User: The target is the high-potential iron-sulfur protein of Allochromatium vinosum.

Target sequence: SAPANAVAADDATAIALKYNQDATKSERVAAARPGLPPEEQHCANCQFMQADAAGATDEWKGCQLFPGKLINVNGWCASWTLKAG

Starting minibinder sequence: SSEAAEEILRRIAEGLPPEQREIFEEVIEVHEDPEKREEFLEEHPDNPFADAFVRIVDAVMEYAEES

Co-folded model of the target and the binder:
């Protein structure tokens, strides 16, 4: 189950950025963000994902846009940005 | 509301490293001026943070107008 500090569905930032912990339920196809086909876009390959956040697990990582909270690596939001490098 | 946007943007800024926070704050400052926003993007054509921050601020402001 989700950790206690997982981004909640009613989090104002999550709503504003259209975050969904399950990218297959997100608006990623309509958003057509550049860098990868939409079906390959998720937090795991996002520039803002932080692997070393407090409480992180294989499934739940930090995100610079949600300080102090965890996002699901299989999630997505409208600010998804292909990780450089 | 503008208050909702300000709170969201403040929380995001608090999570950014100082150099990125400075860029983010500039994007917020120029958001309301389309000409300055275009100049900012043209000055940073290959900077993924500049483009991403513009998109973040746009999303937050759009949400605030609708809420």
């Amino acid at each position: 189950s989700a950790p206690a500090n997982a981004v909640a569905a009613d989090d104002a930032t999550a709503i504003a950025l259209k975050y969904n912990q399950d990218a297959t339920k997100s608006e990623r196809v309509a958003a057509a963000r550049p860098g990868l086909p939409p079906e390959e876009q998720h937090c795991a390959n996002c520039q803002f994902m932080q692997a070393d956040a407090a409480g992180a697990t294989d499934e739940w990582k930090g995100c610079q846009l949600f300080p102090g909270k965890l996002i699901n690596v299989n999630g997505w939001c409208a600010s998804w940005t292909l990780k450089a490098g | 509301s503008s208050e909702a946007a300000e709170e969201i943007l403040r929380r995001i800024a608090e999570g950014l490293p100082p150099e990125q926070r400075e860029i983010f704050e500039e994007v917020i400052e120029v958001h309301e001026d389309p000409e300055k926003r275009e100049e900012f993007l043209e000055e940073h054509p290959d900077n993924p943070f500049a483009d991403a921050f513009v998109r973040i601020v746009d999303a937050v402001m759009e949400y605030a107008e609708e809420s």

Advisor: Every structure and every effect on binding described here comes from computation, not from experiment.

User: Round 1 mutates the binder's Arg11 to Trp. What happens?

Advisor: Predicted binding is far weaker. Arg11, in helix 1, only grazes target Pro67, and with Trp the binder cannot be placed reliably on the target. The rigid indole may be too bulky where a flexible chain fits. The starting design remains the parent sequence.

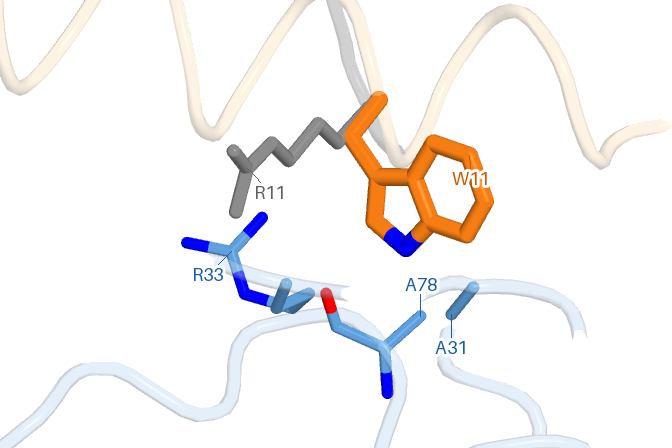
Arg11 to Trp near target Ala31, Arg33 and Ala78, with the old binder overlaid on the new pose, the old side chain gray, the new one orange and target residues blue. Here and below, any dashes link polar atoms that lie close in one sampled model; only those that persist from model to model count as bonds in the text.

User: What about Gly15 to Met, Arg55 to Trp and Tyr63 to Met in round 2?

Advisor: This ranks far worse and is dropped. In the parent sequence, Gly15 of helix 1 brushes target Gln64 and Pro67. On helix 4, Arg55 lies against target Arg33 despite their like charges, and Tyr63 rests on target Ile15 and Ala16. The variant has no dependable pose, and no single mutation can be blamed.

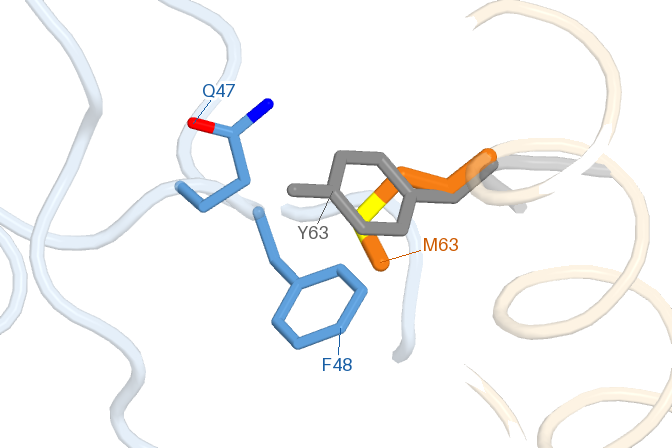
Tyr63 to Met near target Gln47 and Phe48, with the old binder overlaid on the new pose.

User: Round 3 combines Ile12 to His, Ile56 to Tyr and Tyr63 to Met.

Advisor: Predicted affinity decreases sharply, so the parent sequence stays. Ile12 in helix 1 meets target Thr13, while Ile56 in helix 4 nestles among target Phe48, Leu65 and Ser79. With these two and Tyr63 replaced, the binder's placement becomes uncertain. Larger, more polar rings may fit poorly where the isoleucines sit.

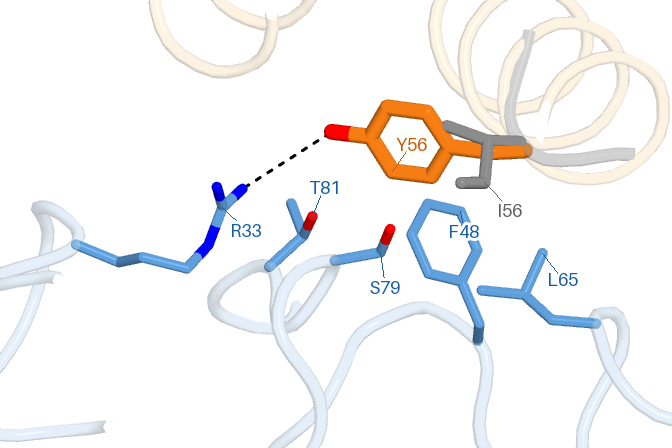
Ile56 to Tyr near target Phe48, Leu65 and Ser79, with the old binder overlaid on the new pose.

User: How does Pro48 to Gln do in round 4?

Advisor: It ranks about the same and is not kept. The loop proline skims target Thr81, and Gln adds only faint contact with target Gln47 and Ala84. Elsewhere, Ile56 trades target Phe48 for Leu17, Tyr63 gains target Ala12, and Ala52 loses target Thr81. These shifts may cancel out.

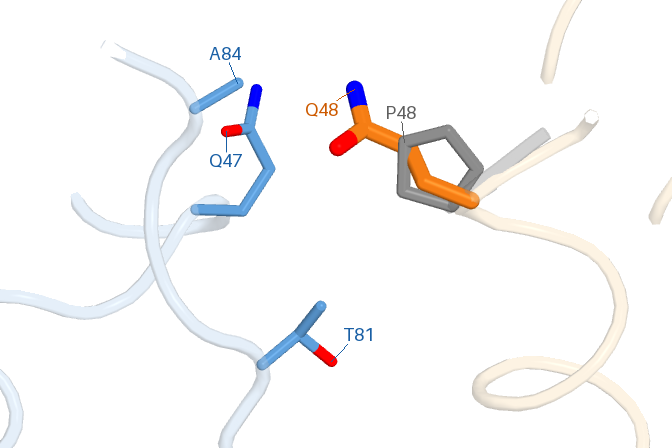
Pro48 to Gln with target Gln47, Thr81 and Ala84.

User: Round 5 tries Arg11 to Gln, Ile23 to Lys and Ser67 to Gln.

Advisor: Predicted binding is essentially unchanged, and the parent sequence stands. Gln11 keeps the light touch on target Pro67 and adds one on target Thr13, which suggests that this position needs no positive charge. Position 23 in helix 2 and position 67 at the binder's end make no lasting target contact before or after.

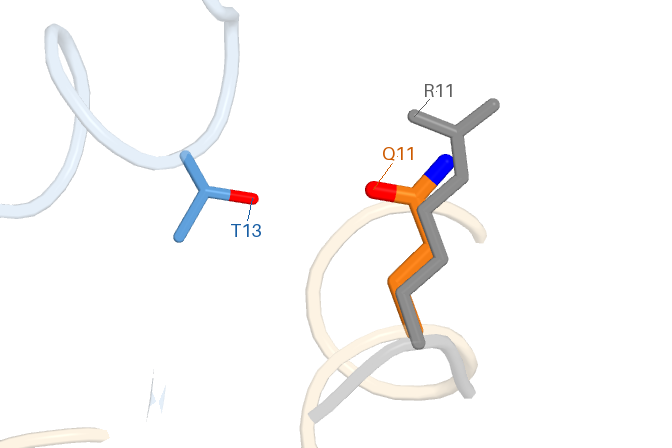
Arg11 to Gln with target Thr13.

User: And Gln20 to Ser in round 6?

Advisor: Predicted affinity hardly moves, so Gln stays. From helix 2 it just reaches target Gln64, whereas the shorter Ser does not. That glancing contact seems to contribute little.

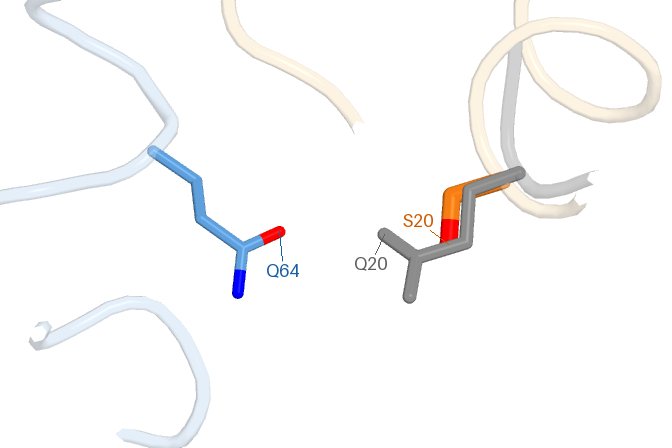
Gln20 to Ser with target Gln64.

User: Round 7 brings Ala4 to Leu, Arg11 to Lys and Phe49 to Asn.

Advisor: The variant is predicted to bind better and becomes the parent sequence. Phe49 in helix 4 leans on target Gln47 and Phe48. Asn keeps the contact with that phenylalanine and hydrogen-bonds to the glutamine, a natural partner for an amide. In helix 1, Leu4 just reaches target Ala12, which Ala4 does not, and Lys11 grazes target Pro67 as Arg does. Ala52 loses its contact with target Thr81. The hydrogen bond may help, but none of the three mutations is tested alone.

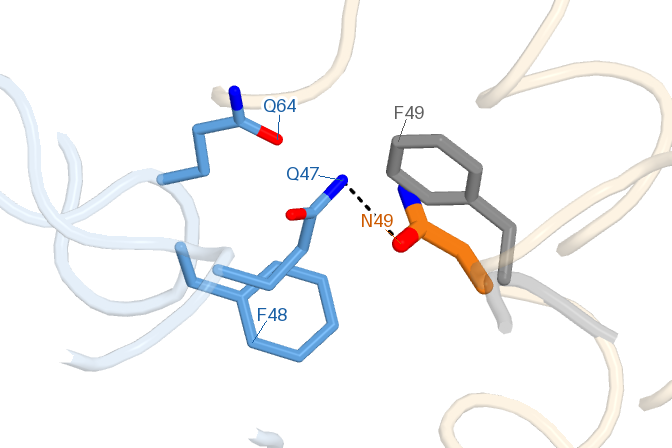
Phe49 to Asn with target Gln47, Phe48 and Gln64.

User: What does Ala59 to Leu do in round 8?

Advisor: Predicted affinity increases, and Leu59 joins the parent sequence. The small alanine in helix 4 scarcely reaches target Ala16 and Leu17, whereas leucine settles against target Leu17 and Ala78, probably filling spare hydrophobic space. Ala52 also regains target Thr81, and Arg55 forms a hydrogen bond to the backbone of target Ala78. The gain comes even though Asn49 loses its hydrogen bond to target Gln47.

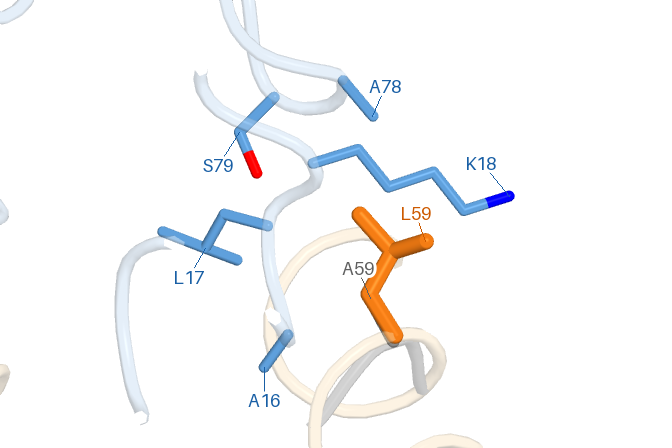
Ala59 to Leu with target Ala16, Leu17 and Ala78.

User: Round 9 has Lys11 to Gln, Glu14 to Ala and Ser67 to Gln.

Advisor: It ranks level with the parent sequence and is set aside. Gln11 again brushes target Thr13 as well as Pro67. Neither position 14 in helix 1 nor position 67 engages the target with either side chain.

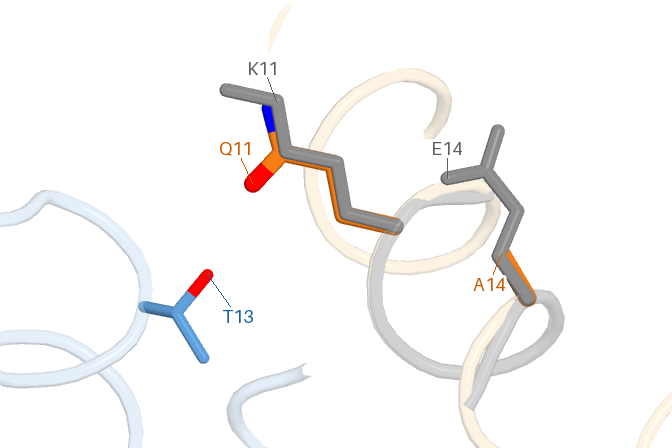
Lys11 to Gln and Glu14 to Ala with target Thr13.

User: What comes of Phe53 to Val, Arg55 to Tyr and Ile56 to His in round 10?

Advisor: The design is predicted to bind far worse and is discarded. All three sit on helix 4, where Phe53 and Ile56 press against target Phe48 and Arg55 bonds to the backbone of target Ala78. No trustworthy pose emerges afterward. Losing hydrophobic packing and a hydrogen bond together is a plausible cause, though their shares are unknown.

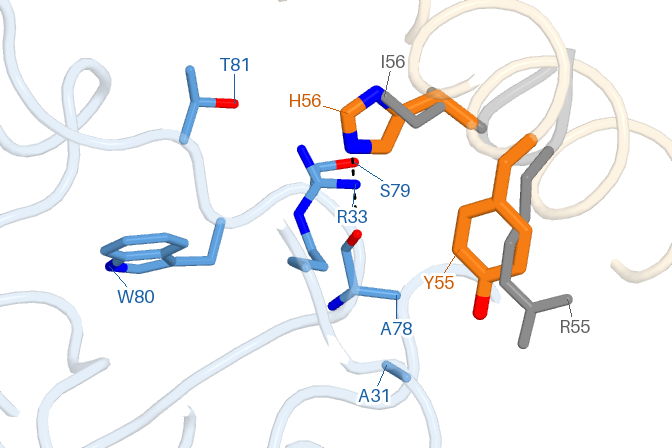
Ile56 to His and Arg55 to Tyr near target Arg33, Ala78 and Ser79, with the old binder overlaid on the new pose.

User: Round 11 changes Ile23 to Arg, Glu38 to Arg and Ser67 to Gln.

Advisor: Predicted binding stays about the same, and nothing is carried forward. None of these positions, including 38 in helix 3, holds a target contact before or after. Elsewhere, Asp51 gains a salt bridge with target Arg33 and Asn49 recovers its hydrogen bond to target Gln47, while Ile56 loses target Phe48. New polar contacts do not guarantee a better rank.

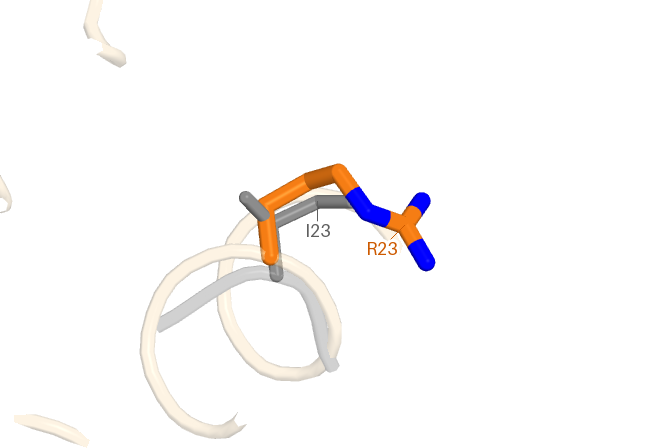
Ile23 to Arg, with no target residue near enough to be drawn.

User: How about Lys11 to Trp, Ile56 to His and Tyr63 to Ile in round 12?

Advisor: That ranks far worse, leaving the parent sequence in place. Beforehand, Lys11 skims target Pro67, Ile56 sits among target Phe48, Leu65 and Ser79, and Tyr63 covers target Ala12, Ile15 and Ala16. The new pose is too uncertain to interpret. Trp11 is damaging alone in round 1 and could suffice here, though the other mutations may contribute.

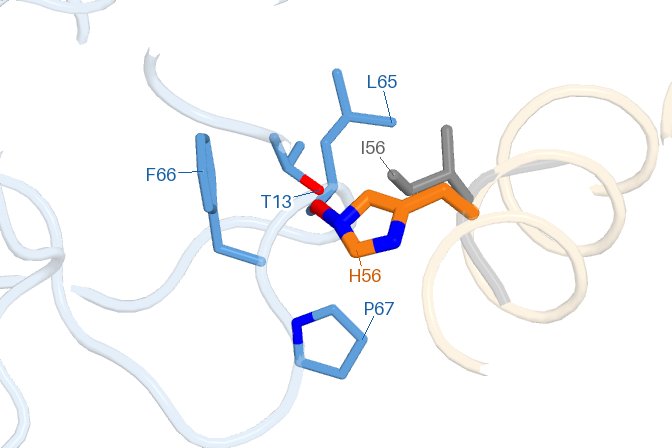
Ile56 to His near target Thr13, Leu65 and Pro67, with the old binder overlaid on the new pose.

User: Round 13 takes Ile8 to His, Ile12 to Phe and Ala52 to Phe.

Advisor: There is a large decrease in predicted affinity, and the mutations are dropped. On helix 1, Ile8 lies against target Ala12 and Thr13, and Ile12 against target Thr13 and Leu65. Ala52 on helix 4 fits against target Phe48 and Thr81. With rings at all three sites the binder finds no convincing placement, perhaps because these close contacts leave little room.

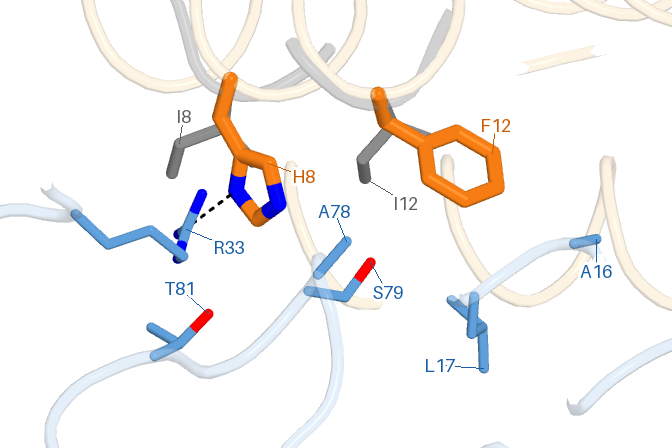
Ile8 to His and Ile12 to Phe near target Ala16, Leu17 and Arg33, with the old binder overlaid on the new pose.

User: And Tyr63 to Phe in round 14?

Advisor: It is predicted to bind about equally well, and Tyr is retained. Phe still rests on target Ile15 and Ala16, although contact with target Ala12 lapses. The hydroxyl therefore appears dispensable on this nonpolar patch.

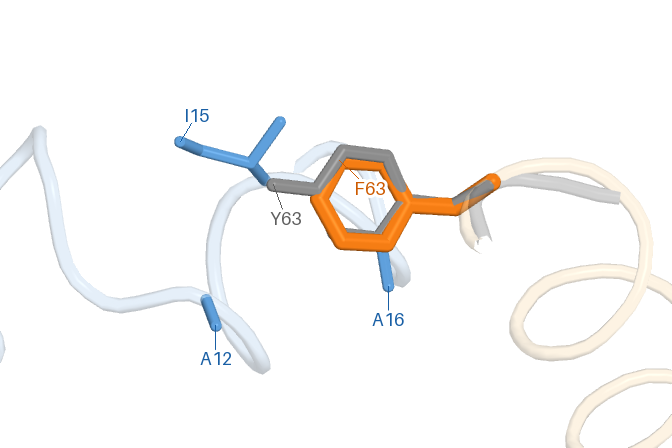
Tyr63 to Phe with target Ala12, Ile15 and Ala16.

User: Round 15 mutates Ile56 to Phe.

Advisor: Predicted binding is much weaker, so Ile stays. Phe gives up the contacts with target Phe48, Leu65 and Ser79 and meets target Leu17 instead. Leu59 loses its own hold on that leucine, and Ile12 loses target Thr13. Since both side chains are hydrophobic, shape is the likely problem: the site seems to fit a compact branched chain and reject a ring. The combinations containing Tyr56 or His56 agree with that reading.

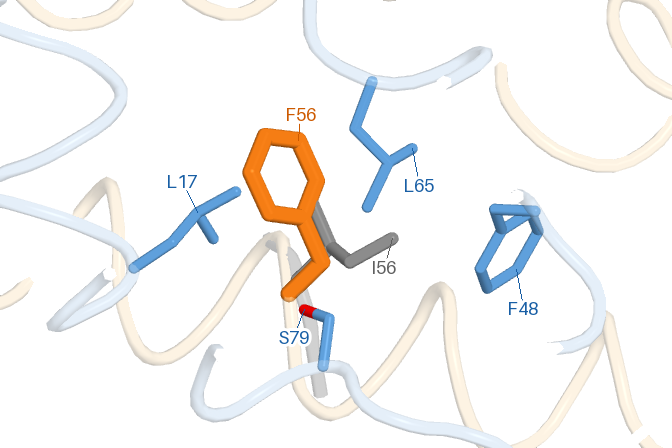
Ile56 to Phe with target Leu17, Phe48, Leu65 and Ser79.

User: What about Leu16 to Phe, Glu22 to Arg and Lys36 to Glu in round 16?

Advisor: The ranking is much the same, and the parent sequence is kept. Leu16, in a loop, only brushes target Gln64, while Phe lies against target Phe48, Gln64 and Leu65. Positions 22 in helix 2 and 36 in helix 3 stay out of the interface. The contacts do not explain why the added packing brings no gain.

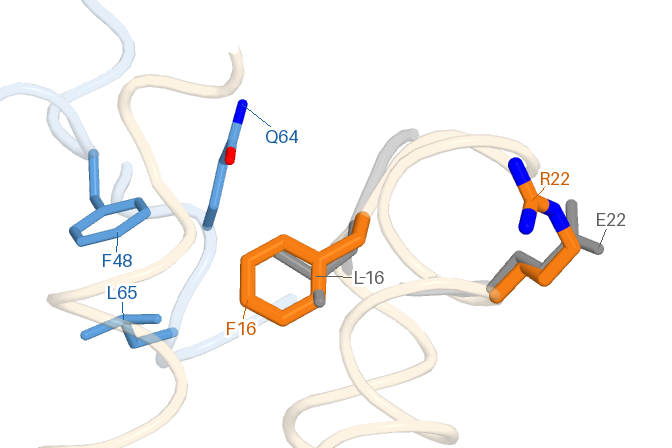
Leu16 to Phe and Glu22 to Arg with target Phe48, Gln64 and Leu65.

User: Round 17 combines Glu29 to Arg, Asp33 to Ser and Glu38 to Arg.

Advisor: Predicted binding is slightly stronger, and this becomes the parent sequence. The positions lie in helix 2, a loop and helix 3, without persistent target contact in either form. Asp51, however, gains a salt bridge with target Arg33. The benefit may be indirect, through the binder's altered charge. The same bridge appears with Arg38 in round 11 without a gain, so it is an incomplete explanation.

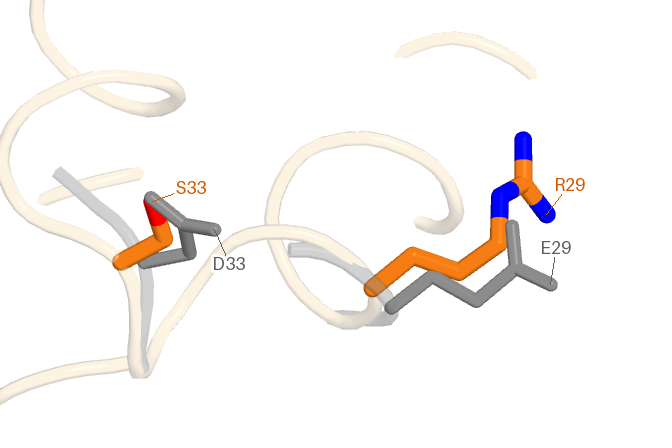
Glu29 to Arg and Asp33 to Ser, with no target residue near enough to be drawn.

User: Which design ranks best overall?

Advisor: The one from round 17, which ranks far better than the start and has a confidently predicted interface. It carries Ala4 to Leu, Arg11 to Lys, Glu29 to Arg, Asp33 to Ser, Glu38 to Arg, Phe49 to Asn and Ala59 to Leu.

Final sequence: SSELAEEILRKIAEGLPPEQREIFEEVIRVHESPEKRREFLEEHPDNPNADAFVRIVDLVMEYAEES

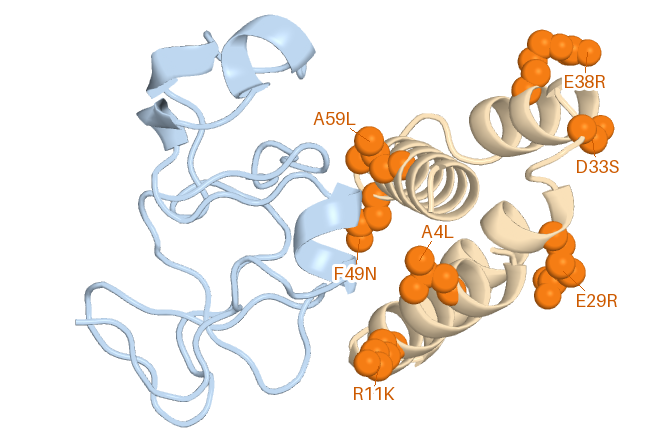
The whole final complex, with the target pale blue, the binder pale orange and side chains that differ from the start as orange spheres.

User: What does this target want from a binder?

Advisor: The predictions favor a closely fitted, mostly hydrophobic face on helix 4, supported by Ile8 and Ile12 of helix 1 around target Ala12 and Thr13. Single mutations give the clearest evidence: branched Ile56 suits the site by target Leu65 and Ser79, and Leu59 reaches target Leu17 and Ala78 better than alanine does. Asn49, small Ala52 and aromatic Phe53 surround target Phe48, while either Tyr or Phe at position 63 covers target Ile15 and Ala16. The best design also pairs Asp51 with target Arg33 and Arg55 with the backbone of target Ala78, though neither interaction is tested in isolation.

The predictions disfavor rings at binder position 56 and Trp at position 11, where flexible Arg, Lys and Gln are all tolerated. They also disfavor replacing several closely packed residues at once, as with rings at positions 8, 12 and 52. Mutations away from the interface change predicted binding slightly at most.